Client: The target is a putative pterin-4-alpha-carbinolamine dehydratase from Microcoleus.

Target sequence: MSSKFVAQNYENSKLKPLSEKEVSQRLQNLPNWTREGKTIKYTHEFKNFVEAVSFVNCLISPSEKAGHHPDIAIAYNRVTISLTTHDAEALTQQDFDLAETISKLVSDWMPGNVCLVVEGSG

Starting minibinder: MEEEEDDEVYIIVVRGGELPYVLRYLARRGARRKARWRIYIRARYANDDDDDDDDDDDDARFVVEIRRIS

Predicted complex (target, then binder):
């Protein structure tokens, strides 16, 4: 089995549960993320609801491209992002790759940033 | 104008292309009415394994729960 075998190996790597030590190591590079069982969580307060919404809209494209989506909670200006890999019943590299992307977006965030469709589309 | 409906909850299902517009609508409405929202967004995966995720993205992409909190 030619191409299927290669693709199957790639998928298995994405669903490979990380060991406890691997999770701890990766969390050291993500200082604002905390672990709750099979989930990692991140909470950030933005200046206001418009900023929180703008940030969440910036997460859509990376999540779609990765085929992996966080649970997102917006409480006015506070955004909580939760990541887990349900099919693995564990944290996997996909969770940490996306967490890394999210953390970079937060670190690079400037008031007034917009990386989504402008309002003129309506 | 300080009256709020704490128990009002809306649940909608939107595609990824629609989600930014819904969120912007809520942001604009909340600013005008001093409404504060709690919004939960989760992707609706096909947890069935019989298909790849190629076509699942078209079905229902995001379940959005919207609750006014003030």
């Amino acid at each position: 089995m030619s191409s299927k075998f290669v693709a199957q190996n790639y998928e298995n790597s994405k669903l490979k549960p990380l060991s406890e030590k691997e999770v701890s190591q990766r969390l050291q590079n993500l200082p604002n993320w905390t672990r709750e069982g099979k989930t990692i969580k991140y909470t950030h307060e933005f200046k206001n609801f418009v900023e929180a919404v703008s940030f969440v809209n910036c997460l859509i494209s990376p999540s779609e491209k990765a085929g992996h989506h966080p649970d997102i909670a917006i409480a006015y200006n506070r955004v909580t992002i939760s990541l887990t890999t349900h099919d693995a019943e564990a944290l996997t590299q996909q969770d940490f790759d996306l967490a890394e992307t999210i953390s970079k977006l937060v670190s690079d965030w400037m008031p007034g940033n917009v990386c989504l469709v402008v309002e003129g589309s309506g | 104008m300080e009256e709020e409906e704490d128990d009002e909850v809306y649940i909608i299902v939107v595609r990824g292309g629609e989600l930014p517009y819904v969120l912007r609508y809520l942001a604009r409405r909340g600013a005008r009415r001093k409404a504060r929202w709690r919004i939960y967004i989760r992707a609706r995966y096909a947890n069935d394994d019989d298909d790849d995720d190629d076509d699942d993205d078209d079905d229902a992409r995001f379940v959005v729960e919207i609750r006014r909190i003030s």

Consultant: Every structure and binding effect discussed here is predicted, and none is measured.

Client: What happens with the binder substitutions Ala27Ile and Ile39Lys?

Consultant: The pair ranks lower than the start. Originally, Ala27 in helix 1 meets target Phe49 and Val53, while Ile39 in strand 2 meets target Phe49 and Ile74. The variant cannot be placed reliably. Extra bulk or a charge may suit this nonpolar patch poorly.

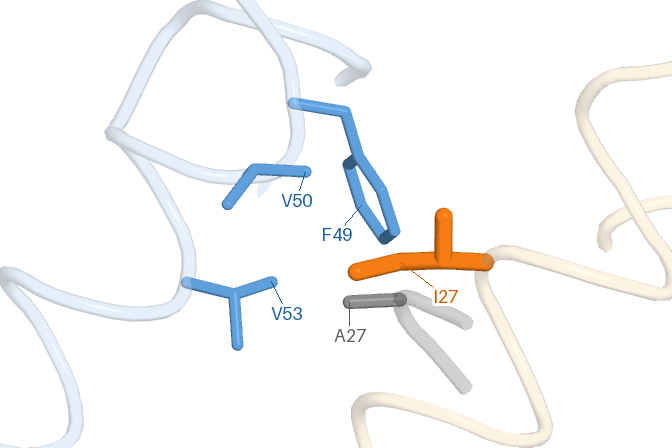
Ala27Ile with target Phe49, Val50 and Val53; the old side chain is gray, the new one orange and target residues blue. In every panel, a dashed line is a polar contact in that particular model; the text counts only contacts that most of the models share.

Client: What about Leu19Met with Arg38Thr?

Consultant: The calculation disfavors them, so the start remains the current lead. Leu19 rests against target Ile60, and Arg38 grazes target Ile74 and Ala75. The variant's position is uncertain, and neither substitution can be singled out.

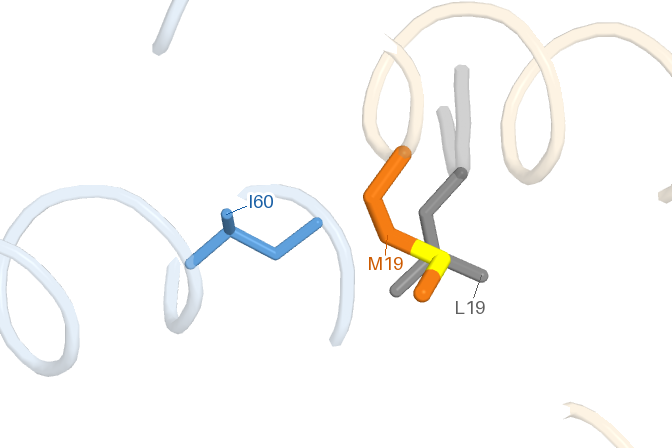
Leu19Met with target Ile60.

Client: And Ala35Ile alone?

Consultant: It ranks far higher and becomes the current lead. Neither side chain at this loop position holds a lasting target contact, and binder Leu23 loses its contact with target Asn57. The contacts do not explain the gain.

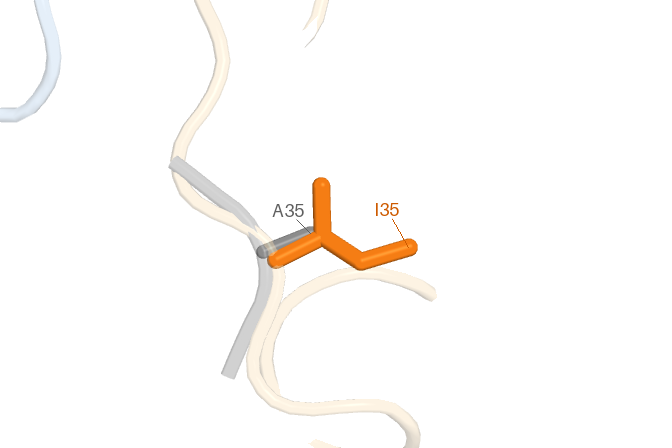
Ala35Ile, with no target residue near enough to draw.

Client: How do Leu26Asn and Ala60Met fare on that background?

Consultant: They are predicted to diminish binding sharply. Leu26 in helix 1 brushes target Phe49, and Ala60 in strand 3 brushes target Glu64 and His69. No dependable arrangement emerges afterward. Asparagine may be too polar beside the ring, or methionine too long.

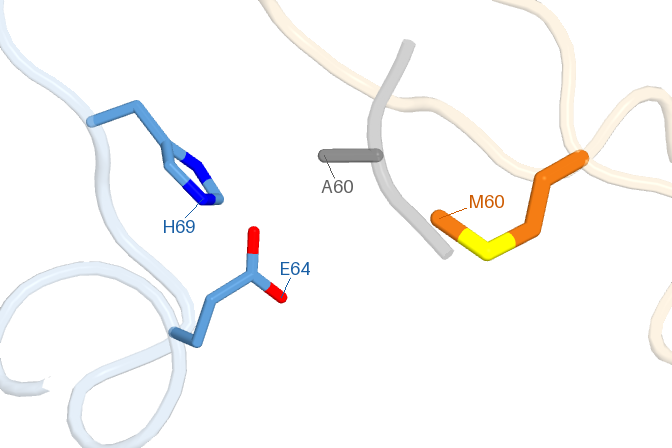
Ala60Met overlaid on the earlier design's pose, with target Glu64 and His69.

Client: What if Ala27Ile is paired with Arg38Trp?

Consultant: That ranks far lower. Ala27 sits against target Phe49 and Arg38 skims the target strand, but the variant has no clear placement. Both steps containing Ile27 lose ground, which suggests limited room, though neither isolates it.

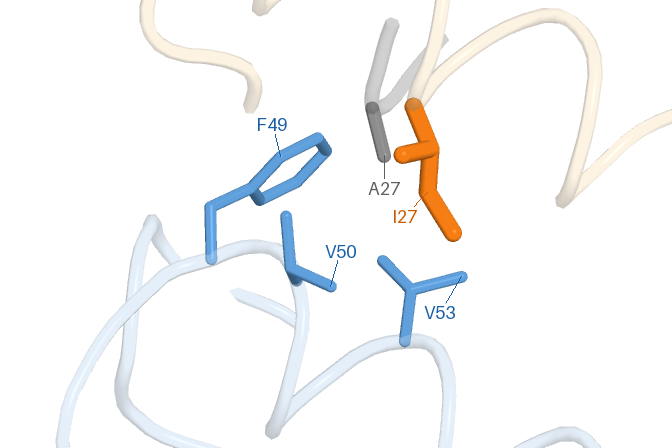
Ala27Ile with target Phe49, Val50 and Val53.

Client: How about Leu23Trp and Arg36Phe?

Consultant: They are strongly disfavored. Leu23 in helix 1 nestles against target Val53 and Val56, and Arg36 in strand 2 lies against target Tyr76. The new contacts are uncertain, but tryptophan may be too large to fit between the helices.

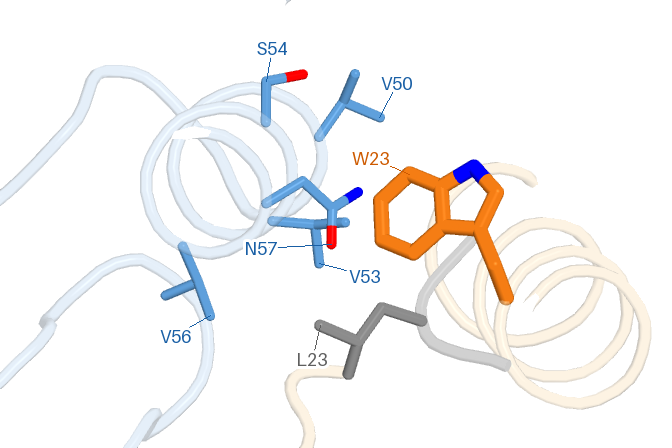
Leu23Trp overlaid on the earlier pose, with target Val53, Val56 and Asn57.

Client: What do Gly30Ser and Tyr40Ile do?

Consultant: Together they are predicted to boost binding, and both carry forward. Ser30 in helix 1 reaches target Phe49, where glycine has no consistent contact. Tyr40 lies against target Ala73, whereas Ile40 only grazes it and Ile72. Binder Arg42 also gains contact with target Asp71. Fuller coverage of Phe49 may help, but the credit cannot be divided.

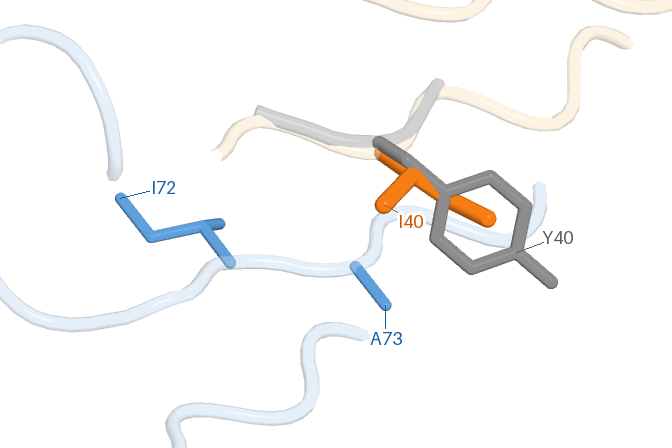
Tyr40Ile with target Ile72 and Ala73.

Client: And Ile39Phe by itself?

Consultant: It ranks far below the current lead. Ile39 fits against target Phe49 and Ile74 and shares a backbone hydrogen bond with the latter. Phenylalanine leaves no reliable binding geometry. Since it is also nonpolar, size and shape probably matter here.

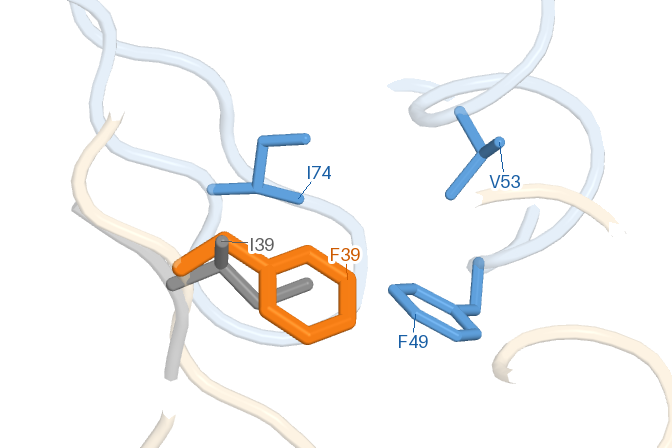
Ile39Phe with target Phe49, Val53 and Ile74.

Client: What comes of Arg36Phe with Ile40Leu?

Consultant: The calculation strongly disfavors this step. Phe36 keeps arginine's contact with target Tyr76, and Leu40 meets target Ala73 more fully than isoleucine does. These contacts leave the drop unexplained.

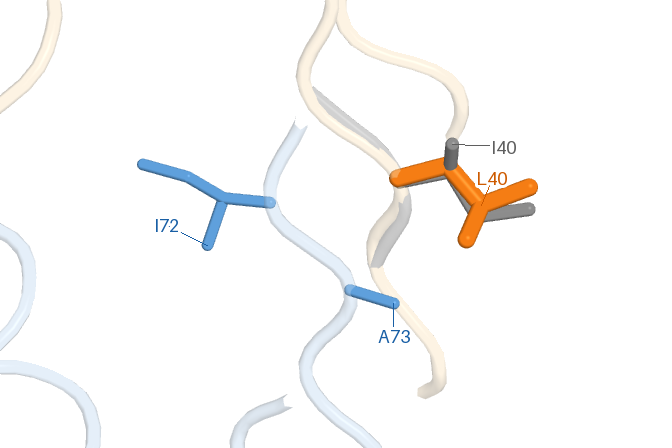
Ile40Leu with target Ile72 and Ala73.

Client: How does Leu23Met compare?

Consultant: It ranks lower. In the current lead, Leu23 touches target Val53, Val56 and Asn57. Methionine keeps Val53 and Asn57 but loses Val56, suggesting that branched leucine fills this space better than a flexible, unbranched chain.

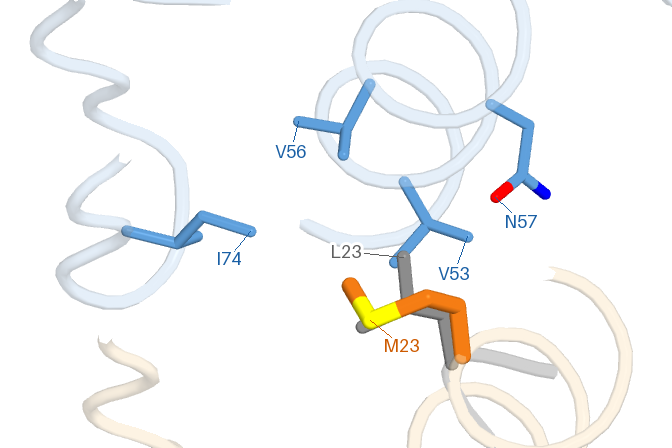
Leu23Met with target Val53, Val56, Asn57 and Ile74.

Client: And Leu23Arg with Ala27Asp?

Consultant: They are predicted to diminish binding greatly. Leu23 faces the target's valines and Ala27 its Phe49, while the variant has no trustworthy placement. Burying charges against that nonpolar surface probably strips away their water with little compensation.

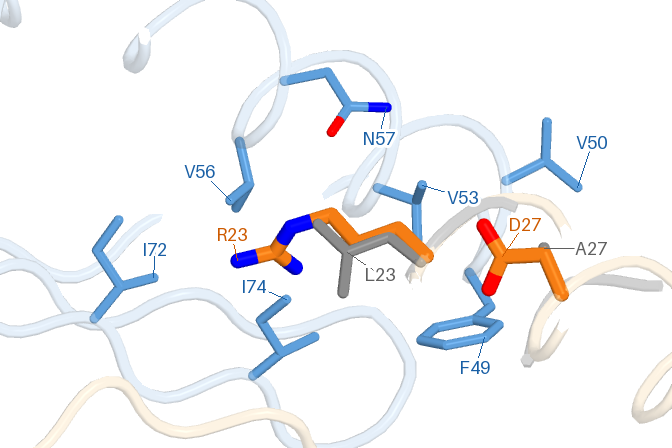
Leu23Arg and Ala27Asp overlaid on the earlier pose, with target Phe49, Val53, Val56 and Asn57.

Client: What about Arg42Phe and Ile69Glu?

Consultant: That step ranks far lower. Arg42 in strand 2 lies against target Asp71, which phenylalanine hardly reaches. Binder position 69 in strand 3 only brushes target Tyr76 either way. Losing a positive charge near aspartate may contribute, and a new hydrogen bond from binder Ala43's backbone to Asp71 does not rescue the pair.

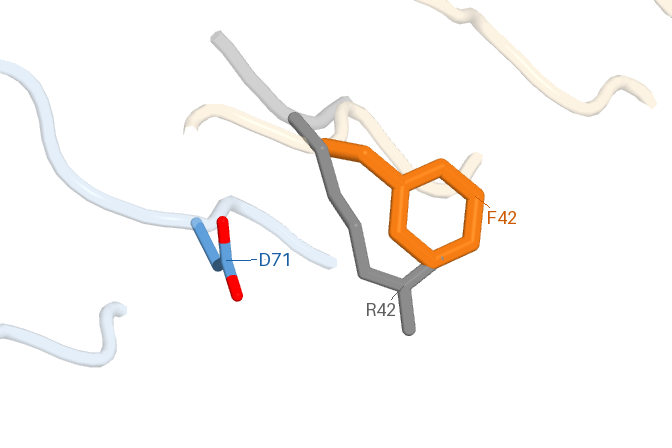
Arg42Phe with target Asp71.

Client: What does Leu23Glu do alone?

Consultant: It is heavily disfavored. Leucine's contacts with target Val53, Val56 and Asn57 give way to an uncertain complex. A carboxylate is probably a poor partner for valines, which offer neither countercharge nor side-chain hydrogen bonds.

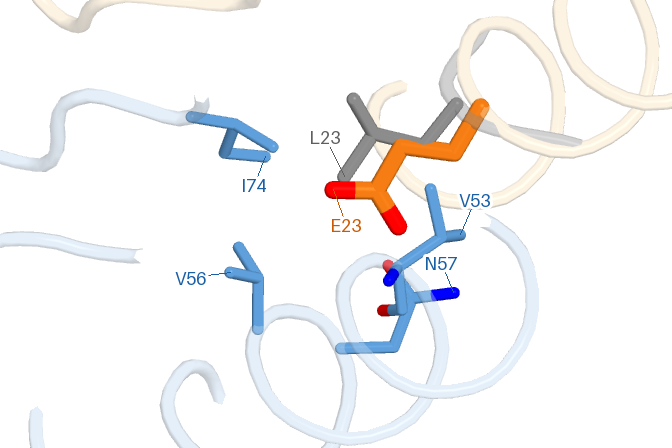
Leu23Glu overlaid on the earlier pose, with target Val53, Val56, Asn57 and Ile74.

Client: And Leu23Gln with Ile40Arg?

Consultant: They rank far lower. Leucine fits against the target helix and Ile40 lightly touches target Ile72 and Ala73, but the variant has no well-defined interface. Even neutral polarity may be unwelcome at 23, although Arg40 could share the blame.

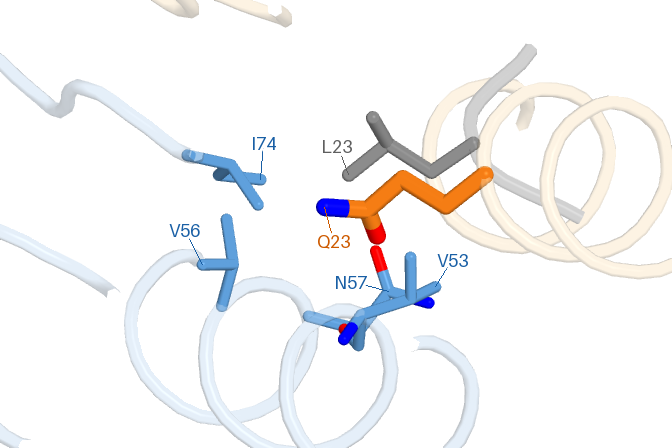
Leu23Gln overlaid on the earlier pose, with target Val53, Val56, Asn57 and Ile74.

Client: How does Ala31Glu fare?

Consultant: It ranks about level, and the current lead keeps alanine. Ala31 in helix 1 has no regular target partner, while glutamate reaches target Val50. An added contact need not improve predicted binding.

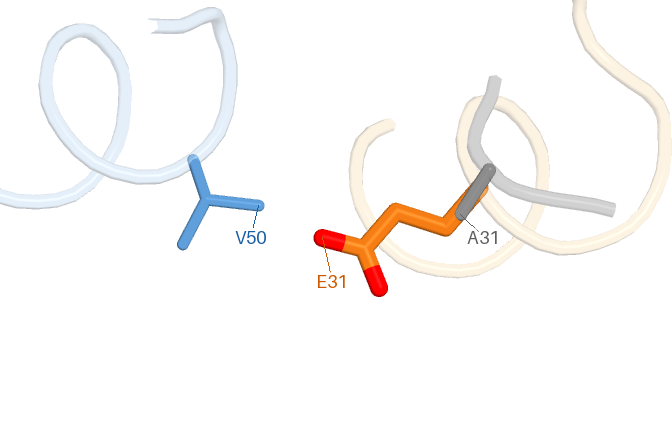
Ala31Glu with target Val50.

Client: What is the effect of Leu23Tyr with Ile41Lys?

Consultant: The pair ranks far lower. Leu23 lies against target Val53, Val56 and Asn57, while Ile41 in strand 2 rests on target Ile72 and shares a backbone hydrogen bond with it. Where the variant sits is unclear. Tyrosine may crowd the target helix, or lysine may bring a charge into a nonpolar spot, but the two effects cannot be separated.

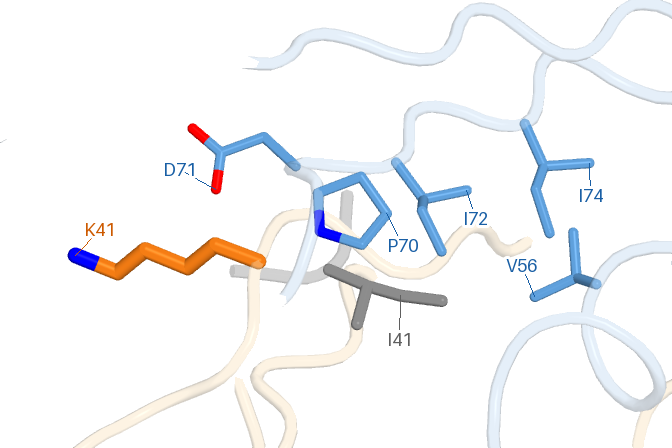
Ile41Lys overlaid on the earlier pose, with target Val56, Pro70, Asp71, Ile72 and Ile74.

Client: What about Gly16Pro and Tyr21Met?

Consultant: The calculation favors them, and both join the current lead. Gly16 in helix 1 only skims target Ile60 and Glu64, whereas proline settles against Glu64. Neither residue at 21 holds a target contact. Binder Ile40 now rests against target Ala73, and binder Ala43's backbone hydrogen-bonds to target Asp71. Proline may stiffen the start of the helix, but its effect is not isolated.

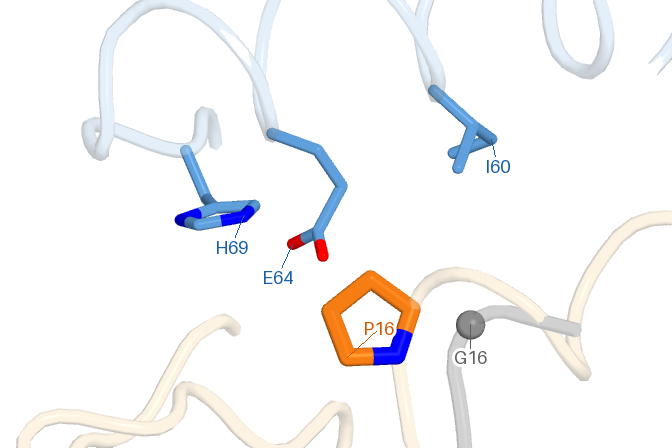
Gly16Pro with target Ile60, Glu64 and His69.

Client: And Pro20Arg with Leu26Ile?

Consultant: They are predicted to diminish binding substantially. Pro20 in helix 1 meets target Asn57 and Ile60, while arginine keeps only Ile60. Ile26 engages target Phe49 more than leucine does, yet binder Leu23 loses target Val56 and Ala43 loses its bond to target Asp71. The helix may sit differently.

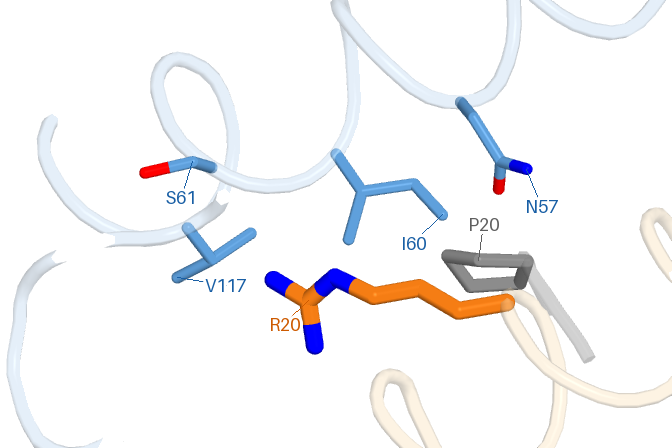
Pro20Arg with target Asn57, Ile60, Ser61 and Val117.

Client: What happens with Leu19Val and Arg36Leu?

Consultant: They rank far lower. Leu19 grazes target Val56, Asn57 and Ile60, while valine sits more firmly against Ile60. Leu36 retains the contact with target Tyr76. However, binder Ile40, Ala43 and Ala60 lose their respective interactions with target Ala73, Asp71 and His69, which may outweigh any local gain.

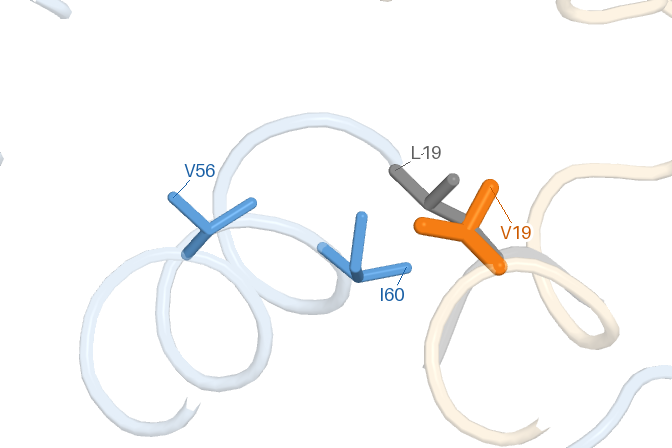
Leu19Val with target Val56 and Ile60.

Client: Which design is best overall?

Consultant: The one carrying Gly16Pro, Tyr21Met, Gly30Ser, Ala35Ile and Tyr40Ile. It ranks far higher than the start, and its interface is predicted with confidence.

Final sequence: MEEEEDDEVYIIVVRPGELPMVLRYLARRSARRKIRWRIIIRARYANDDDDDDDDDDDDARFVVEIRRIS

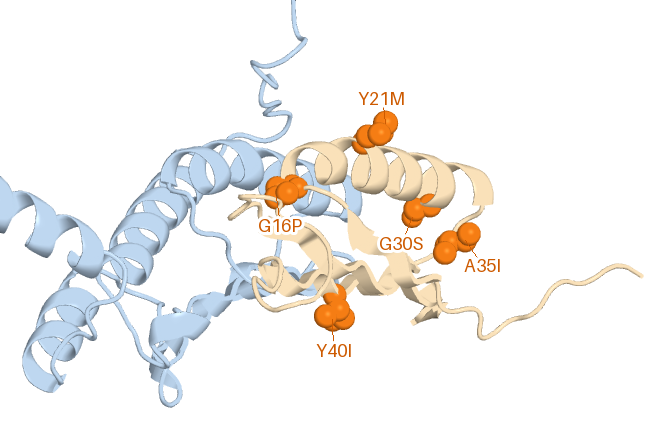
The final complex, with the target pale blue, the binder pale orange and side chains that differ from the start as orange spheres.

Client: What does this target want from a binder?

Consultant: The predictions favor a strand paired with the target's strand, plus a helix covering the adjacent nonpolar surface. Binder Trp37, Ile39 and Ile41 form backbone hydrogen bonds with target Tyr76, Ile74 and Ile72, respectively. Binder Ala27, Ser30, Trp37 and Ile39 surround target Phe49, while binder Ala43, Tyr45, Ala60 and Phe62 gather at target His69.

The clearest preferences are for branched nonpolar side chains, Leu23 and Ile39, along with Ile35, whose benefit is unexplained. Paired substitutions give weaker support to prolines at 16 and 20, small residues at 27 and 30, isoleucine at 40 and 41, and arginines at 36 and 42. The predictions argue against charges or added bulk at 23, 27 and 39, and against gaining a local contact at the expense of those along the strand.